# A nanobody against a DUF4038 domain-containing protein

A phenylalanine near the end of a helix was the most distinctive residue of this site on the target, a DUF4038 domain-containing protein. With a tryptophan and a leucine, it formed a nonpolar patch bordered by charged side chains. All structures and binding outcomes described here were computed, and none was measured.

Target sequence: MGLDMYAYAAANEKQYEEYWNNGEYDPDTKDYVNTAVRKPKELAYWRKHPNLHGWFRQEWESQGNTGDFNGDQLEITWDMLDRLEQVVVNGELPGTSGFFFGDGADDYYRKQDLEFVKQARAELFLGLRVFYNSSW

Starting nanobody, numbered sequentially rather than by an antibody scheme: QVQLVESGGGLVQAGGTLKLSCAASGSIDIILGMAWYRQAPGKQRELVASITDDGRIVYADSVKGRFTISKDNAENTLYLRMNSLKPEDTAVYYCKALIETRSSEYLYWGQGTQVTVSS

Predicted starting complex, target first:
Amino acid sequence: MGLDMYAYAAANEKQYEEYWNNGEYDPDTKDYVNTAVRKPKELAYWRKHPNLHGWFRQEWESQGNTGDFNGDQLEITWDMLDRLEQVVVNGELPGTSGFFFGDGADDYYRKQDLEFVKQARAELFLGLRVFYNSSW
Amino acid sequence: QVQLVESGGGLVQAGGTLKLSCAASGSIDIILGMAWYRQAPGKQRELVASITDDGRIVYADSVKGRFTISKDNAENTLYLRMNSLKPEDTAVYYCKALIETRSSEYLYWGQGTQVTVSS
């Protein structure tokens, strides 16, 4: 049991859920497929990075959202990436603690976080939209 | 310092063809993406076409099948071949690039080149 975090590029905010919720099981590949909706491009996956999750939660809440931020999609904008990059470079990700969150070390994840920023900017530059989601 | 310089704009009759170029120069480590935007009078700047360093391409629906984006990596030059031009294609066309320098990514814009399509 733990925090799974993922980011993806898609054409719109509904594509991820439509792809996964409306897929059909293919017994030949033993996997779910969806022929009506393109699969979103996966950009990043983190296992248990609570400081980053906390930063995304603050952004999500600043938009007027409330709740547990569990399975709740957040769109990532260019301005957010600029601010996140500064926070990661300066070692200023917010501290988080809780039953389902570990105490993340900023240096351990720093490379992965900056690589996400780089990949996300490329998708935004191409004209796609970027989203973050999590489950815990 | 990075500079983007557009060329190839001008006046053309409807149905005609133009080829735009955008040369990138300066202290460039990697060009991660290049794009063409346009802005007609009284309208917001809109994406026309984009291409990433891994070769993915996006076109605006209004230009699909008529415009072709391409790049020359050796010359750091972006092209836009515009066929079957229409009066509604009249705009200033801007080159945009996402360029990595010293492990940071920056957006650069050119000065723009005017394209005018007469009926």

In the starting model, the target's Phe125 was met by binder Ala35 from CDR1 and Lys96, Leu98 and Leu107 from CDR3, with both leucines also reaching target Trp78. CDR2 gathered around target Leu126, while binder Arg56, Glu100 and Glu105 paired with opposite charges nearby. Each step mutated the binder and was compared with the reference, the best design up to that point.

## 1. Glu105Trp and Leu107Tyr

Carrying Glu105Trp and Leu107Tyr, the binder formed a weaker predicted interaction than the reference. In CDR3, Glu105 had rested against target Lys118 and formed a salt bridge with target Arg121, while Leu107 lay on the aromatic pair. The variant could not be placed reliably. Lost charge pairing or added bulk might have been responsible, but the mutations were not separated.

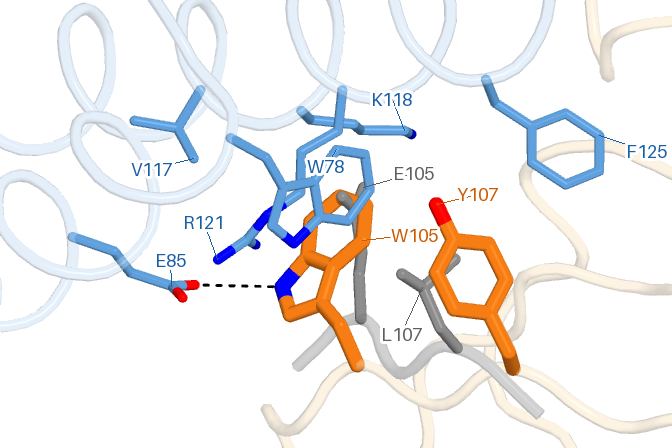
Glu105Trp and Leu107Tyr, with old side chains in gray, new ones in orange, and target residues including Trp78, Lys118, Arg121 and Phe125 in blue. The close-ups each come from a single predicted structure, whose polar contacts are dashed; the description keeps to bonds found in a majority of the models.

## 2. Ser50Asp and Leu107Pro

With Ser50Asp and Leu107Pro in place, the binder was predicted to underperform the reference. Ser50 in CDR2 had touched target Leu126 and hydrogen-bonded to its backbone. No dependable complex emerged for the variant. Aspartate normally cannot donate a hydrogen bond as serine does, and proline restricts the backbone while offering less nonpolar surface than leucine, so either could have hurt.

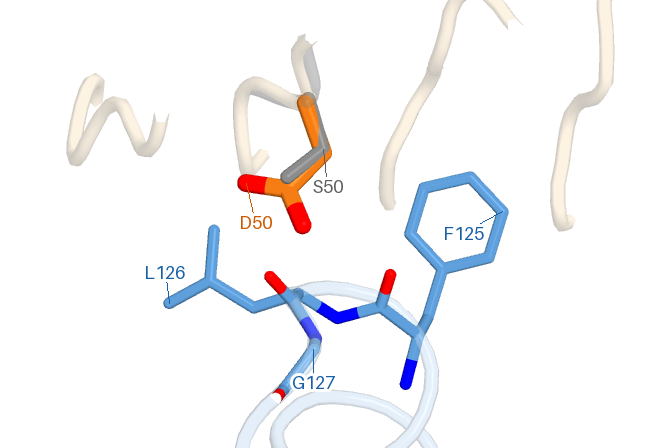
Ser50Asp, with the variant laid onto the earlier design's pose, beside target Phe125, Leu126 and Gly127.

## 3. Glu105Ile

Assessed alone, Glu105Ile left the binder below the reference in predicted binding. Isoleucine could not reproduce glutamate's salt bridge to target Arg121, and the binder's placement became uncertain. A nonpolar side chain was probably a poor neighbor for the target's charged Lys118 and Arg121.

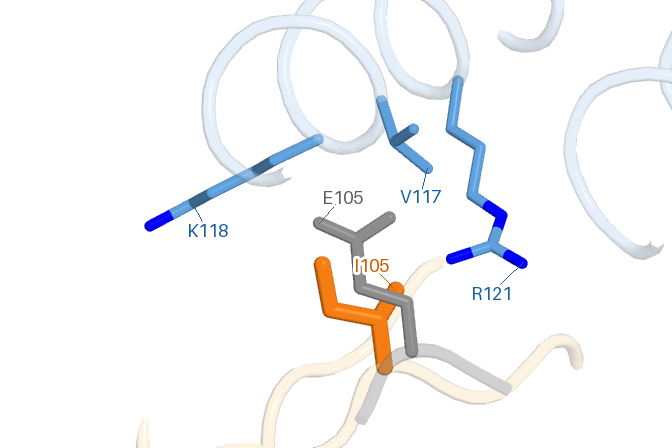
Glu105Ile near target Val117, Lys118 and Arg121.

## 4. Leu98Phe

After Leu98Phe, the binder was expected to bind much more tightly. Leucine at this CDR3 position had contacted target Trp78 and Phe125. Phenylalanine kept those partners and extended to target Arg121 and Ala122. Elsewhere in the loop, binder Tyr106 gained a hydrogen bond to target Glu85 and settled against Arg121.

The larger ring plausibly covered the helical surface more fully, although the new Tyr106 contacts may have supplied part of the gain. This variant became the reference.

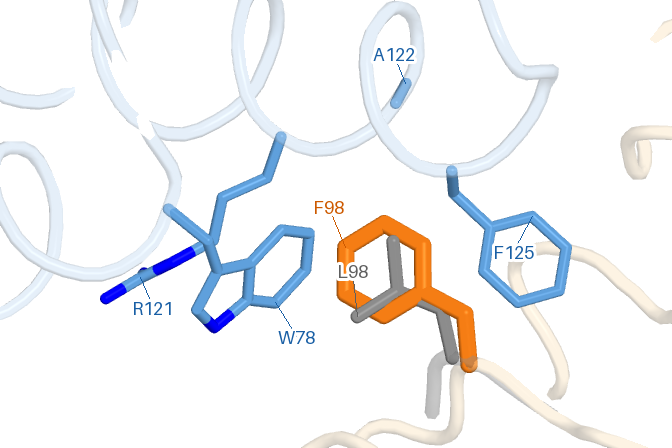
Leu98Phe among target Trp78, Arg121, Ala122 and Phe125.

## 5. Ser50Asn and Tyr106Phe

Carrying Ser50Asn and Tyr106Phe, the binder had a far weaker computed interaction than the reference. Each mutation removed a hydroxyl from a hydrogen-bonding residue: Ser50 had bonded to the backbone of target Leu126, and Tyr106 to target Glu85. Asparagine might have been too long for the first role, and phenylalanine could not fill the second. Without a trustworthy model or single mutations, the blame could not be divided.

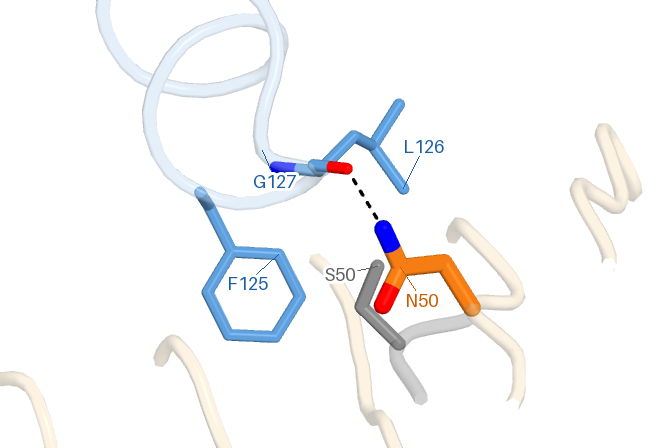
Ser50Asn beside target Phe125, Leu126 and Gly127.

## 6. Ala97Asp

With Ala97Asp in place, the binder fell far short of the reference in predicted binding. Ala97, at the base of CDR3, had only grazed target Phe125, and the variant had no well-defined bound position. So slight a contact did not explain the loss. The new charge may have disturbed the loop's own packing.

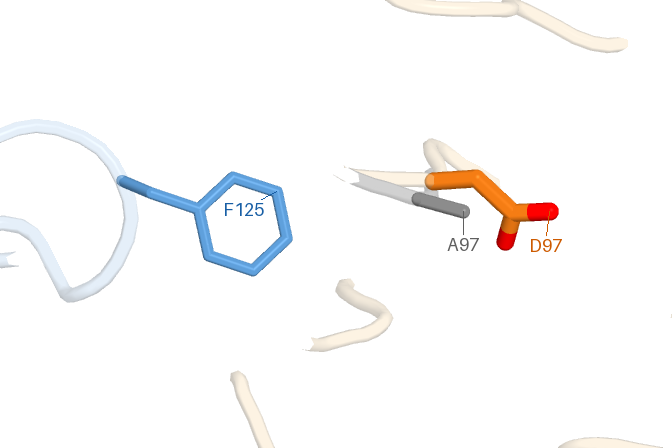
Ala97Asp near target Phe125.

## 7. Leu107Met

When Leu107Met was assessed, the binder was predicted to underperform the reference by a wide margin. Leu107 had nestled against target Trp78 and Phe125, whereas methionine gave no convincing arrangement of the complex. Both side chains are nonpolar, which suggested that leucine's compact, branched shape mattered as well as its hydrophobicity.

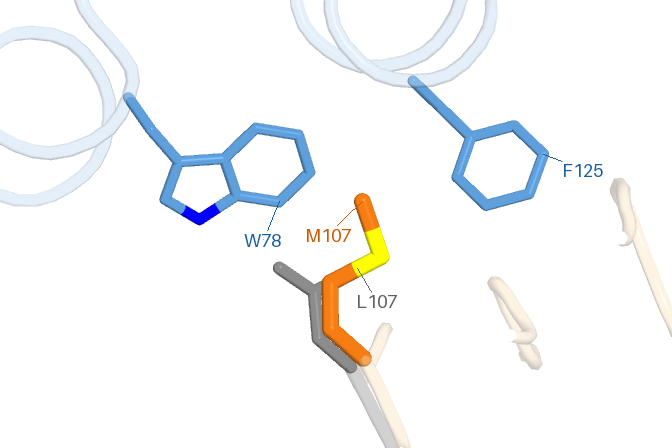
Leu107Met beside target Trp78 and Phe125.

## 8. Leu107Tyr

After Leu107Tyr, the binder was expected to bind much more loosely. Leucine's fit against target Trp78 and Phe125 gave way to an unresolved binding mode. An aromatic side chain might seem a natural partner for those rings, but tyrosine probably needed more room than was available. Together with methionine, it pointed to a position selective for shape.

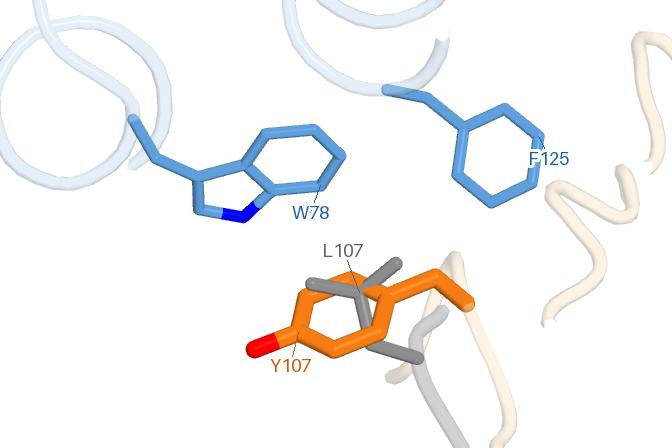
Leu107Tyr beside target Trp78 and Phe125.

## 9. Arg56Gly

Carrying Arg56Gly, the binder formed a predicted interaction that roughly matched that of the reference. Arg56 in CDR2 had made a salt bridge with target Glu123 and leaned on target Leu126, but it also sat near the target's positive Lys41. Glycine merely brushed Leu126, and binder Asp54 now lay near the similarly charged Glu123. Arginine's attractions and repulsion may have nearly cancelled. The mutation was not kept.

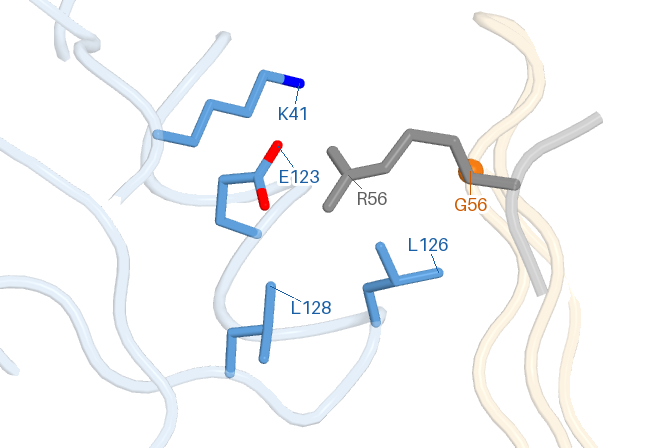
Arg56Gly with target Lys41, Glu123, Leu126 and Leu128.

## 10. Thr52Ile

With Thr52Ile in place, the binder was predicted to outbind the reference. Both side chains at this CDR2 position rested on target Leu126, so no new partner accounted for the gain. Isoleucine retains threonine's branching but replaces its hydroxyl with an ethyl group, which presumably suited a leucine neighbor better. The new reference carried Ile52 and Phe98.

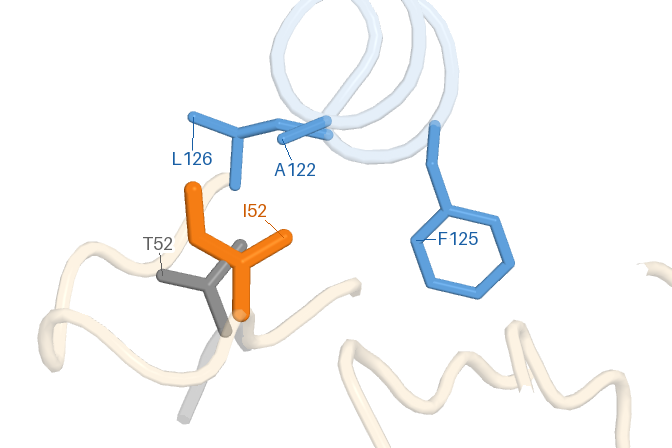
Thr52Ile near target Ala122, Phe125 and Leu126.

## 11. Phe98Leu and Glu105Gln

Assessed together, Phe98Leu and Glu105Gln gave a binder that outperformed the reference in computed binding. The restored leucine reached the same target residues as phenylalanine had: Trp78, Arg121, Ala122 and Phe125. Glu105 had no lasting target contact in the reference, whereas Gln105 lay along target Lys118 and Arg121 and hydrogen-bonded to the latter.

Other contacts shifted too. Binder Leu32 and Glu100 gained packing against target Lys118, binder Asp54 approached target Glu123, and binder Tyr106 lost its hold on target Glu85 and Arg121. Glutamine may have supported a loop arrangement in which leucine sufficed, but neither mutation was tested alone in this background. Both were carried forward.

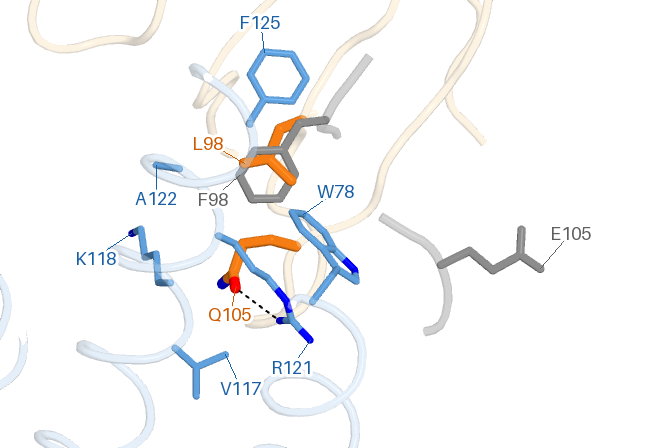
Phe98Leu and Glu105Gln with target Trp78, Val117, Lys118, Arg121, Ala122 and Phe125.

## 12. Glu100Gln

After Glu100Gln, the binder was expected to bind about as before. Glu100 in CDR3 had both packed against target Lys118 and paired with its charge, while glutamine scarcely reached it. Binder Ser104 gained a hydrogen bond to target Arg121. Either that compensated, or the salt bridge had contributed little, as is common at protein surfaces. The reference kept Glu100.

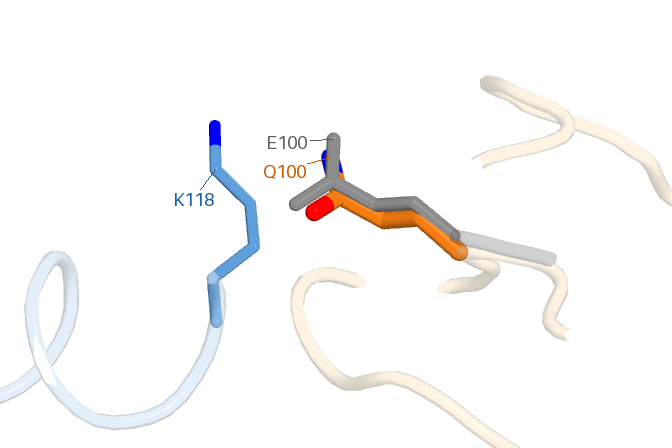
Glu100Gln near target Lys118.

## 13. Leu98Arg

Carrying Leu98Arg, the binder formed a much weaker modelled interaction than the reference. Arginine still contacted target Trp78, Arg121 and Phe125, but it lost target Ala122 and brought a positive charge close to Arg121. Binder Leu32 and Glu100 stopped packing against target Lys118, although binder Ile52 now reached Phe125. Repulsion, with the cost of placing a charge in a nonpolar patch, was the likely explanation.

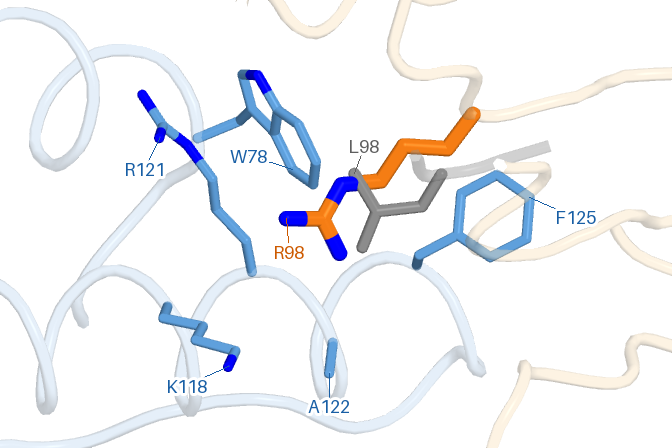
Leu98Arg among target Trp78, Lys118, Arg121, Ala122 and Phe125.

## 14. Gly33Tyr and Ile52Met

With Gly33Tyr and Ile52Met in place, the binder was predicted to trail far behind the reference. Gly33 in CDR1 had been at the edge of contact with target Phe125, and Ile52 had sat against target Leu126. The variant's position on the target remained uncertain. Tyrosine could have crowded the interface, or flexible methionine could have fitted less well, and this step did not distinguish them.

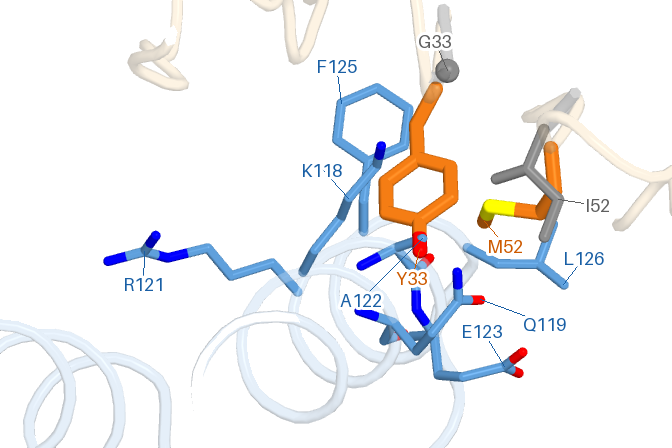
Ile52Met and Gly33Tyr, with the variant laid onto the earlier design's pose, near target residues including Ala122, Glu123, Phe125 and Leu126.

## 15. Thr101Arg

When Thr101Arg was assessed, the binder performed much like the reference in predicted binding. Neither side chain made a persistent contact with the target, which probably explained why this CDR3 position tolerated a change in both size and charge. The reference retained threonine.

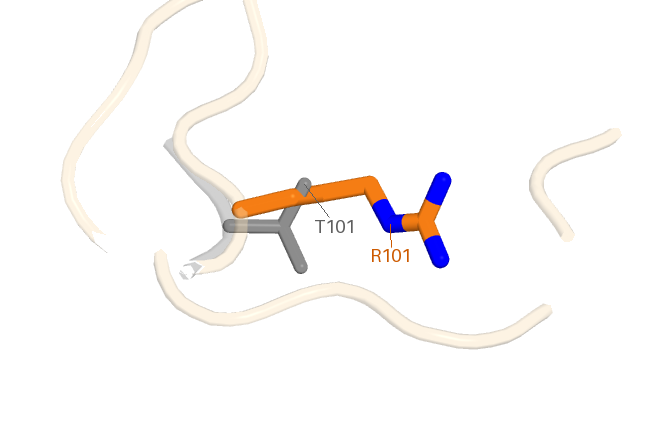
Thr101Arg, with no target residue close enough to be drawn.

## 16. Gly33Arg

After Gly33Arg, the binder was expected to bind more loosely. Where glycine had hardly met target Phe125, arginine packed against it and formed a salt bridge with target Glu123. However, it also approached the target's positive Lys41, binder Arg56 lost its packing on that lysine, and binder Ser50 lost its hydrogen bond to the backbone of target Leu126. These costs apparently outweighed the new contacts, and the mutation was dropped.

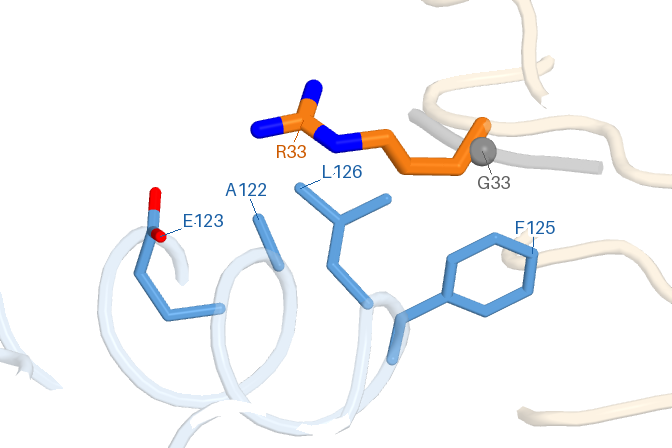
Gly33Arg near target Ala122, Glu123, Phe125 and Leu126.

## The resulting design and what the target favored

The best design overall came from step 11. It differed from the start only by Thr52Ile and Glu105Gln, since position 98 had returned to leucine. Its predicted binding was far better than that of the starting nanobody, and its interface was modelled with confidence.

Final sequence: QVQLVESGGGLVQAGGTLKLSCAASGSIDIILGMAWYRQAPGKQRELVASIIDDGRIVYADSVKGRFTISKDNAENTLYLRMNSLKPEDTAVYYCKALIETRSSQYLYWGQGTQVTVSS

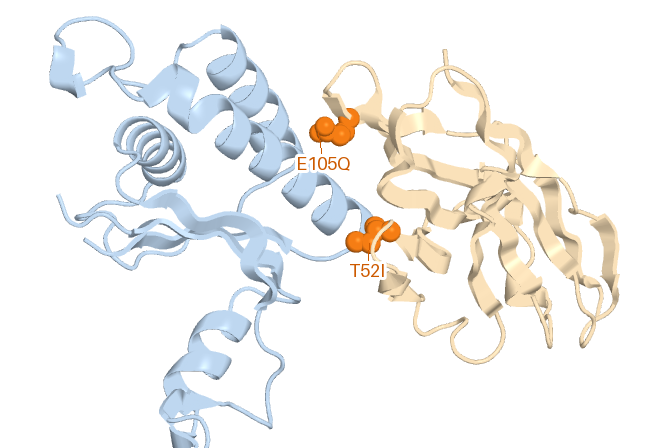
The whole final complex, with the target in pale blue, the binder in pale orange, and the Thr52Ile and Glu105Gln side chains as orange spheres.

The predictions favored a closely fitted nonpolar cover over target Trp78, Phe125 and Leu126. On the binder, this meant leucine at 107, leucine or phenylalanine at 98 depending on the surrounding sequence, and isoleucine at 52. Binder Ala35, Val58 and Lys96 completed the cover but were never varied. Binder Ser50 supplied a hydrogen bond to the target backbone and seemed worth keeping, although it was only replaced alongside other mutations.

Beside target Lys118 and Arg121, the predictions favored a polar side chain at binder position 105, with glutamine in the best design. Salt bridges appeared less decisive, since those from binder Arg56 and Glu100 could each be removed with little computed effect, and position 101 tolerated arginine.

The changes to avoid in the binder, by these predictions, were aspartate at 97, arginine at 98, large side chains at 33, nonpolar ones at 105, and any of the tested replacements for Leu107.